# Fitting an antibody to a DUF5405 domain

A helix lined with lysines, serines and asparagine poses a chemical problem: its polar groups are already well served by water, and a binder must replace whatever hydrogen bonds it displaces. Such a helix, flanked by hydrophobic residues, formed this site on a DUF5405 domain-containing protein from Bacillales.

Target: MNNTILKSNKNTYFVKYPINAHCEAEEILGYPITQLNDKNAGMFTFRTLMYVGLKYAGKVVPMEQAGDIMQEVIADKGMEYFTNEISKAISKSLTQQNNNTYKHNNGKKR

Starting antibody Fv: VH: EVQLVESGGGLVQPGGSLRLSCAASEFDVSKYFMSWVRQAPGKGLEWVSVIYLFGNTQYADSVKGRFTISRDNSKNTLYLQMNSLRAEDTGVYYCARADGTALKYWGQGTLVTVSS VL: DIQMTQSPSSLSASVGDRVTITCQASQDILDDLNWYQQKPGKAPKLLIFDATNLQTGVPSRFSASGSGTDFTFTISSLQPEDIATYYCHQDFDSVETFGQGTRLEIK

The predicted pose of the binder on its target:
Amino acid sequence: MNNTILKSNKNTYFVKYPINAHCEAEEILGYPITQLNDKNAGMFTFRTLMYVGLKYAGKVVPMEQAGDIMQEVIADKGMEYFTNEISKAISKSLTQQNNNTYKHNNGKKR
Amino acid sequence: EVQLVESGGGLVQPGGSLRLSCAASEFDVSKYFMSWVRQAPGKGLEWVSVIYLFGNTQYADSVKGRFTISRDNSKNTLYLQMNSLRAEDTGVYYCARADGTALKYWGQGTLVTVSS
Amino acid sequence: DIQMTQSPSSLSASVGDRVTITCQASQDILDDLNWYQQKPGKAPKLLIFDATNLQTGVPSRFSASGSGTDFTFTISSLQPEDIATYYCHQDFDSVETFGQGTRLEIK
């Protein structure tokens, strides 16, 4: 599973979204991250995604610290950069899981 | 199965405008990264633009400020609005859907010719 | 922007030959590199995603390796239907780029 990089001026952070990250984010948000859109993607959503993404890339921090890291990245690289990179990380995880799940389920029904 | 059909290409004068459409079938355009990629005659592929899951977008520097990617979910259609067209914008324009971030599904392309 | 440089620009080989194409990124892009095949008059086709993963339905004679800045694409035994131009593509950066392409011919 490839990590996605989020950079600030001084730091590099890794995020990834395996199935367990999707499950944990869904528990916190109250809905699956596959249902995210421009109407429900607010700051609580993005902080939750940052928190779980960091955690499943090996950096477990409190939710408030995930918010601080998010603010550091946004301050240095902009909201568009942050949003684009998070969207890419989620999309990559969905593709690997969706392709494997669809074709894997067909092949596993024995 | 998944199909993408581009339309709206044609001959246009420099400085003119054109809107390309990409009709999608068998999937919801709002659930995937959708991209435009172009190819000048006899040349290589050039990435143009992407629209992401949250509606946020990105553009190649060569088109930024002149081109706008958008989608209409009720028509399941991706658009590329092209303004201030230049001769170097001439080429075949492909619509593509990503699987993850890699471009798995492609239309057959629509030709845009920018010439006096 | 991240520059992607393919080598060679064109290549002629016989059926059954092992063919190797390289792609070099101007900075570290991890594994965020894809390979496409484009046959004359057709849209591109995804062959390999994330540096090494063979797309479903793509013949096993196609493979790829590499990470970071240096990537390699291989056809183990060239077939007549492999006449095409091959492109690498990085999606590491928000501004994506393709290599200039490698035109493959059968002699």

H: and L: mark the antibody's heavy and light chains, each numbered sequentially; residues without a prefix belong to the target. All structures and binding changes came from a prediction model's assessment of each interface, and none was measured.

## The loops around the helix

The first variant combined H:L53R and H:T101V. The leucine's backbone had hydrogen-bonded to S87, and the threonine had rested against K88 and K92. With these swaps applied, binding was presumably reduced. No reliable pose emerged, leaving the cause unclear.

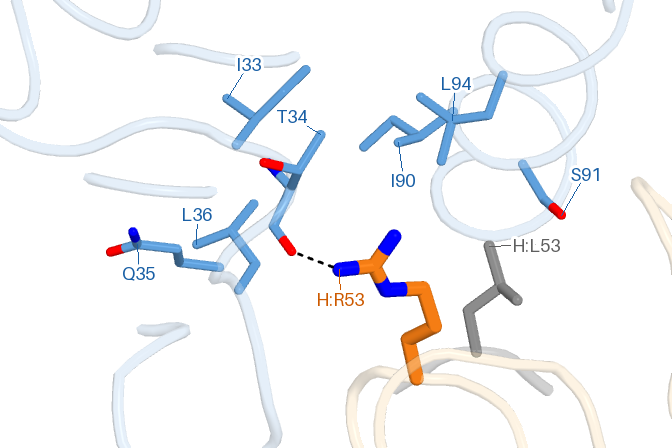
H:L53R near target L36, I90 and L94, with the old side chain gray, the new one orange and target residues blue. The close-ups each come from a single predicted structure, whose polar contacts are dashed; the text follows the consensus of the predictions, so the two can differ.

H:K104D reversed a charge that had no lasting target contact, while L:F92W enlarged a ring lying against I5 at a position whose backbone bonded to K88. The target was predicted to be engaged far worse than by the running best. The pose was uncertain, though tryptophan may have crowded I5.

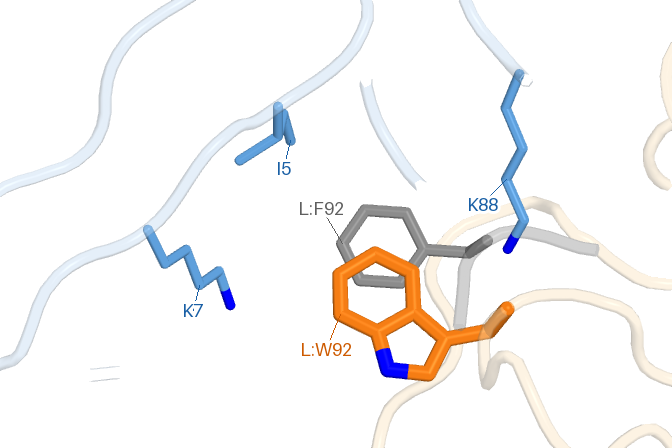
L:F92W beside target I5, K7 and K88.

H:G100W replaced a glycine whose backbone bonded to S91, and L:T56D changed a residue outside the interface. The pair sharply reduced predicted affinity. The model could not place the complex with confidence; a bulky indole perhaps lacked room so near the helix.

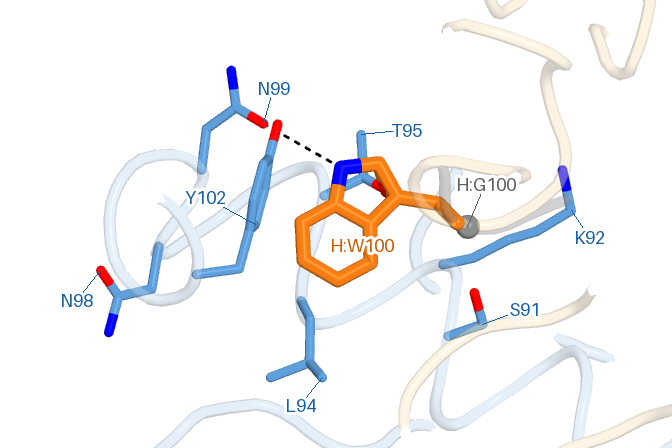
H:G100W near target S91, K92 and T95.

H:G100S put a smaller side chain at that position, alongside L:L30Y at a leucine touching I5. The computed verdict was strongly unfavorable, again without a dependable pose. Both glycine replacements having fared badly, the loop may have needed glycine's flexibility, although each had a companion swap.

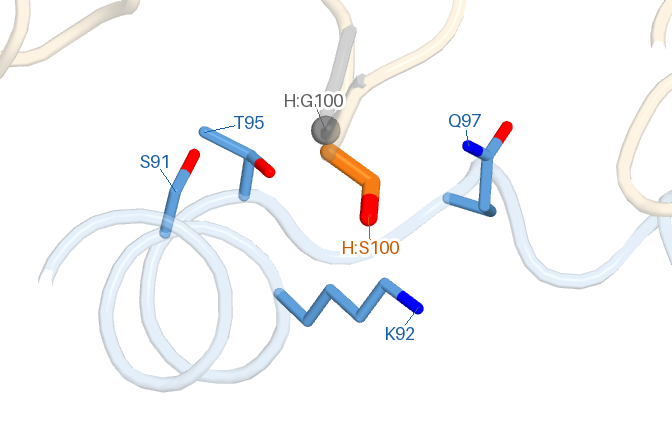
H:G100S near target S91, K92 and T95.

## CDR-H2 and the hydrophobic patch

H:F54W altered the ring nestled among L36, A41, F46 and S87, while H:N56L removed an amide bonded to N84. The modelled interaction suffered greatly. No pose was convincing, but leucine cannot supply that side-chain hydrogen bond, and tryptophan may have overfilled the patch.

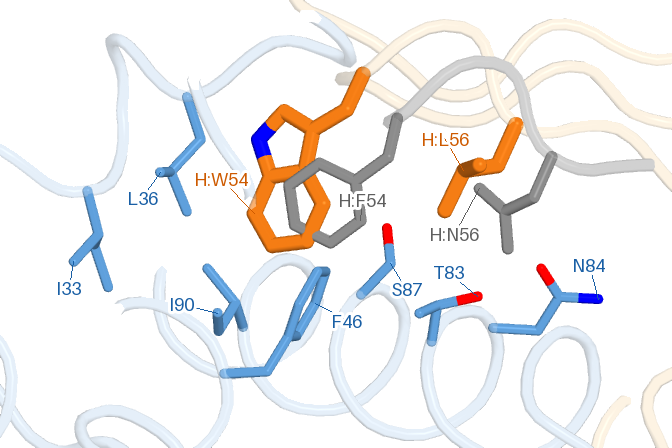
H:F54W and H:N56L near target L36, F46 and N84.

H:N56T shortened the same partner of N84, and H:T101D put an acid against K88 and K92. With both applied, binding was presumably much reduced. The geometry remained unresolved, but adding negative charge near lysines was evidently no guarantee of a predicted gain.

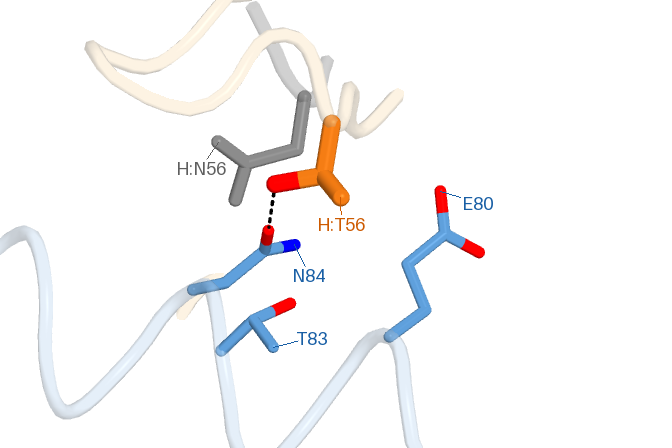
H:N56T near target E80, T83 and N84.

H:Y52W enlarged a tyrosine lying across N84, S87 and K88, while H:F54T removed the ring from the hydrophobic patch. Predicted engagement fell far below that of the running best. No trustworthy pose resulted; threonine was plausibly too small and polar to cover L36 and F46.

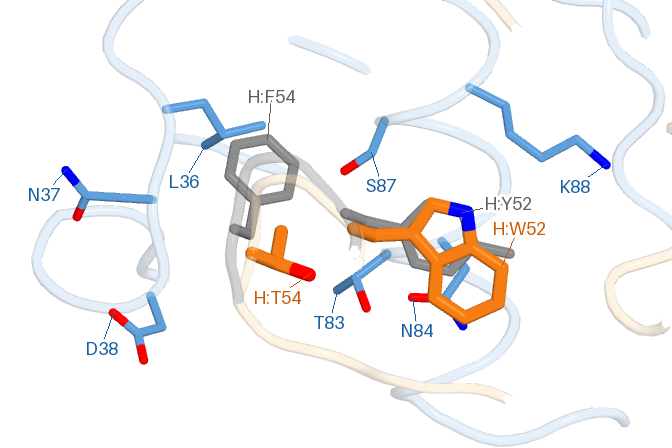
H:Y52W and H:F54T near target L36, N84, S87 and K88.

## The surface around S91

H:F33N replaced a ring covering S87, K88 and S91, and L:L30V shortened the leucine at I5. Together they were roughly neutral for predicted affinity, and neither was kept. H:N33 hydrogen-bonded to S91, while L:V30 only grazed N2. H:N56 gained bonds to S87 and the T83 backbone, but the H:G100 bond disappeared and L:D93 approached the like-charged E85. Gains and losses may have cancelled.

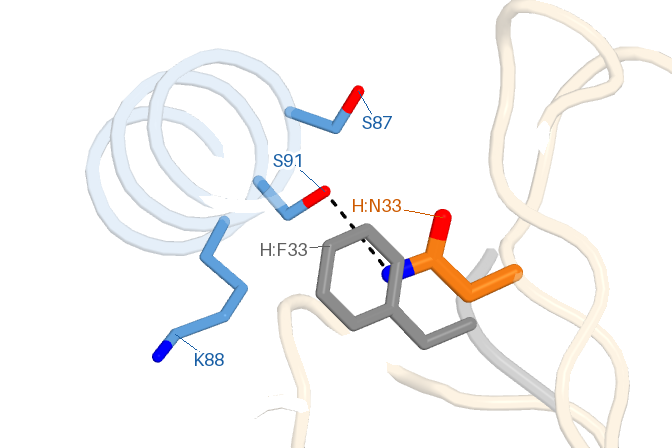
H:F33N beside target S87, K88 and S91.

H:F33E replaced the same ring with an acid, while H:D99E lengthened a residue resting on T95. The computed verdict was strongly favorable, and this variant became the running best. H:E33 lay against S91 and hydrogen-bonded to it, whereas H:E99 merely brushed T95 and N98. H:N56 gained the same bonds as in the previous variant, and H:K31 reached the T34 backbone, although the H:G100 and L:D50 bonds to S91 and Q96 were lost.

A carboxylate suits a serine hydroxyl near lysines. Yet asparagine had also bonded to S91, so that bond alone could not explain the gain, and H:D99E may have contributed.

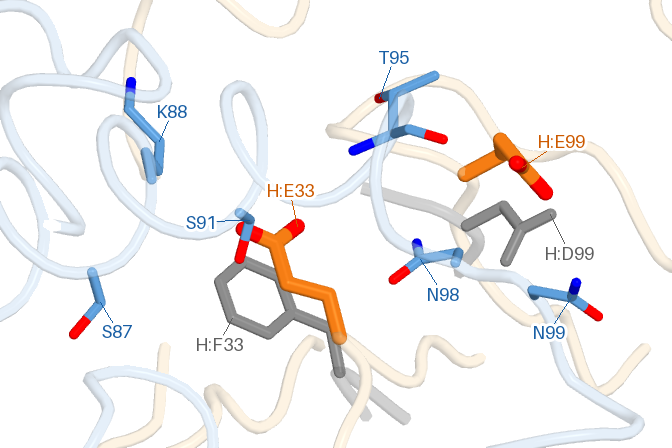
H:F33E and H:D99E near target S91, T95 and N98.

## The lysines and their neighbors

L:L30I altered the contact with I5, L:Q55H changed a residue away from the target, and L:D91Y replaced an aspartate whose backbone bonded to K88. The modelled interaction benefited, and all three were carried forward. L:Y91 lay against K92, while the other two made no persistent contact. The pose shifted: H:K31 lost its bond and H:Y52 left K88, but the backbones of H:T57 and L:F92 bonded to N84 and K92, respectively. Tyrosine may have helped by covering the lysine's hydrocarbon stem.

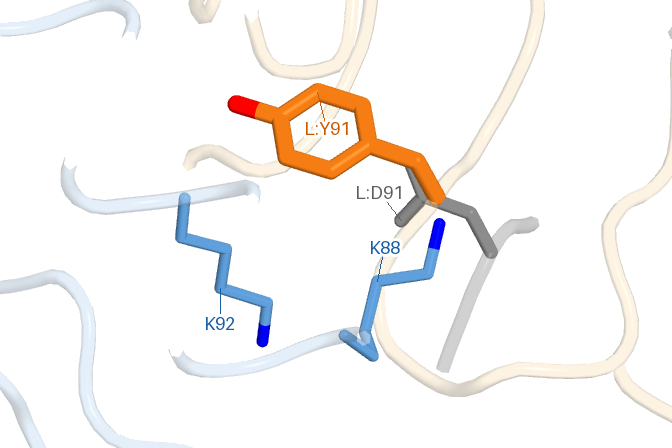
L:D91Y beside target K88 and K92.

H:Y52S and H:T101S trimmed residues that now rested on N84 and S87, and on S91 and K92, respectively. With these applied, binding was presumably far weaker. The pose was unreliable, but keeping both hydroxyls had not sufficed, suggesting that the lost carbon surface mattered.

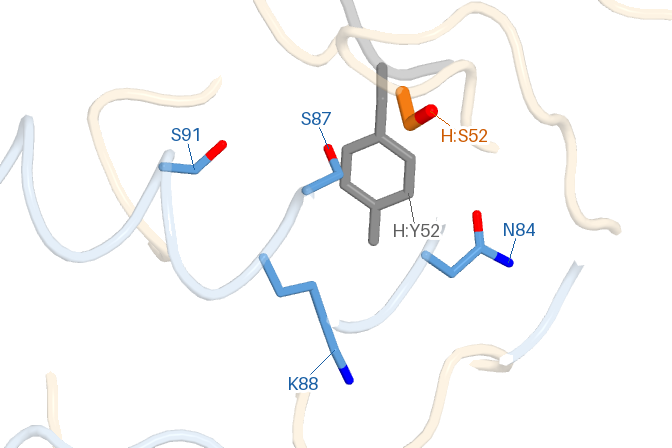
H:Y52S near target N84, S87, K88 and S91.

H:E99R reversed a charge grazing T95, L:Y91H changed the ring on K92, and L:E96L removed a salt bridge to K88. The target was predicted to be engaged much worse than by the running best. In a shifted pose, H:R99 bonded to T95 and N98, but L:H91 only skimmed K88 and L:L96 lost contact. Bonds to N84, E85 and K92 also vanished. New loop contacts apparently could not repay a looser hold on the helix.

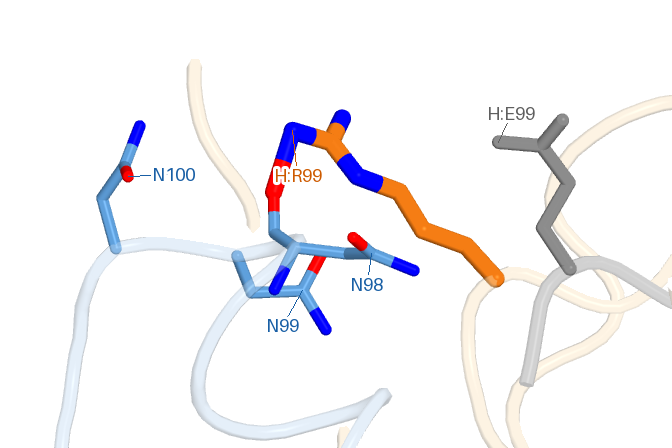
H:E99R near target N98, N99 and N100.

L:D93W replaced an acid lightly touching E85 and K88, while L:E96S removed the K88 salt bridge. Predicted affinity dropped steeply, and no clear pose was found. Like leucine before it, serine could not balance the lysine's charge, a plausible shared cause.

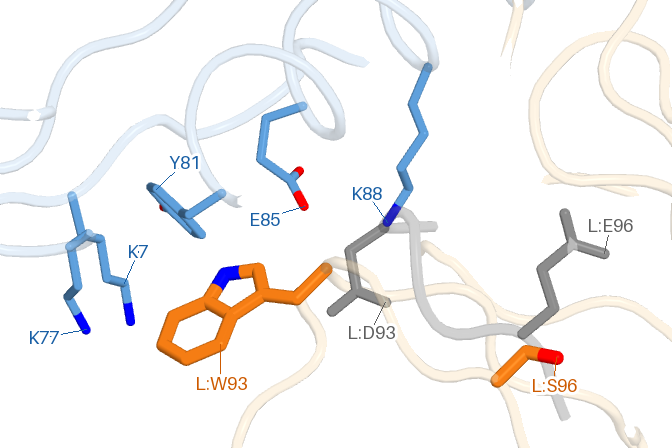
L:D93W and L:E96S near target Y81, E85 and K88.

## The rim of the site

H:V29F enlarged a residue with no stable target contact, and L:D31E lengthened one grazing N2. The computed verdict was favorable, making this the running best. Neither position gained contacts, but H:T101 bonded to T95 through both backbone and side chain, and L:D32 settled against N2. The effect was probably indirect, perhaps through loop positioning.

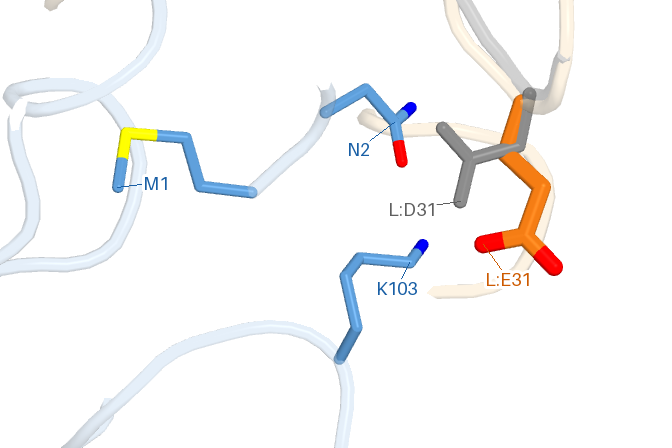
L:D31E near target M1, N2 and K103.

## The N84 and S87 face

H:Y52W enlarged the ring on N84 and S87, this time with L:D93L at the acid skirting E85 and K88. The modelled interaction suffered badly. H:W52 retained both contacts and L:L93 still brushed K88, so the contacts did not explain the decline.

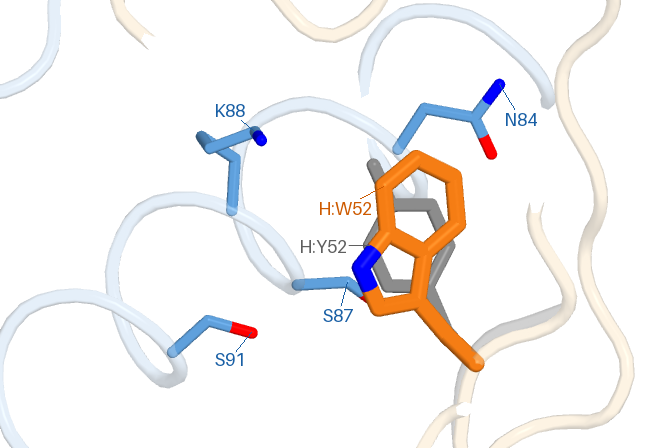
H:Y52W beside target N84, S87, K88 and S91.

H:Y52R replaced that tyrosine, while H:F54I replaced the ring on L36, A41 and F46. With both applied, binding was presumably much reduced. H:R52 touched only S87, and H:I54 traded A41 for T83. Despite new bonds to N98 and K88 elsewhere, H:N56 lost its T83 bond and H:T57 its N84 bond. The two rings may have held CDR-H2 in place.

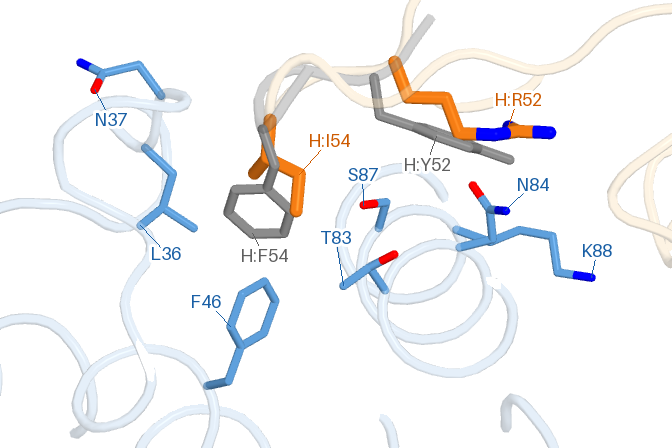
H:Y52R and H:F54I near target L36, F46, N84 and S87.

H:Y52D and L:Y91T removed the rings lying on N84 and S87, and on K92, respectively. Predicted engagement was far poorer than for the running best. No credible pose emerged; the short replacements probably covered too little of the helix.

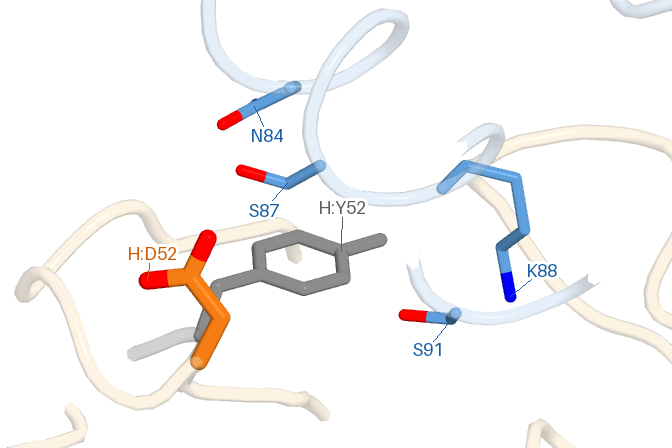
H:Y52D, laid onto the earlier design's pose, near target N84, S87, K88 and S91.

## What the target wants

The best design overall carried H:V29F, H:F33E, H:D99E, L:L30I, L:D31E, L:Q55H and L:D91Y. It had a confidently modelled interface and far better predicted binding than the start.

Final design: VH: EVQLVESGGGLVQPGGSLRLSCAASEFDFSKYEMSWVRQAPGKGLEWVSVIYLFGNTQYADSVKGRFTISRDNSKNTLYLQMNSLRAEDTGVYYCARAEGTALKYWGQGTLVTVSS VL: DIQMTQSPSSLSASVGDRVTITCQASQDIIEDLNWYQQKPGKAPKLLIFDATNLHTGVPSRFSASGSGTDFTFTISSLQPEDIATYYCHQYFDSVETFGQGTRLEIK

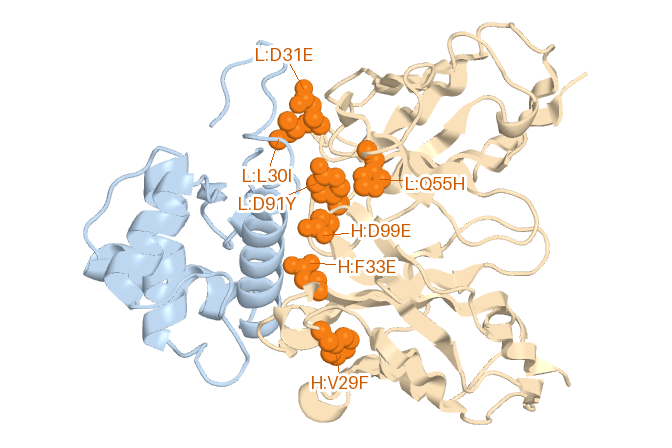
The final complex, with the target pale blue, the binder pale orange and side chains differing from the start as orange spheres.

Because swaps always came together, individual preferences remained inferences. The predictions favored tyrosines at H:52 over N84 and S87 and at L:91 over K92, with phenylalanines at H:54 on the hydrophobic patch and L:92 on I5. They favored polar partners along the helix: H:N56 for T83, N84 and S87, L:S94 for E85, H:E33 for S91 and H:T101 for T95. Acids at L:96 and L:32 balanced K88 and K92.

The predictions argued against shrinking those rings or enlarging them to tryptophan, replacing H:N56, H:G100 or H:T101, and sacrificing the K88 salt bridge. They favored close aromatic packing combined with well-placed hydrogen bonds and charges.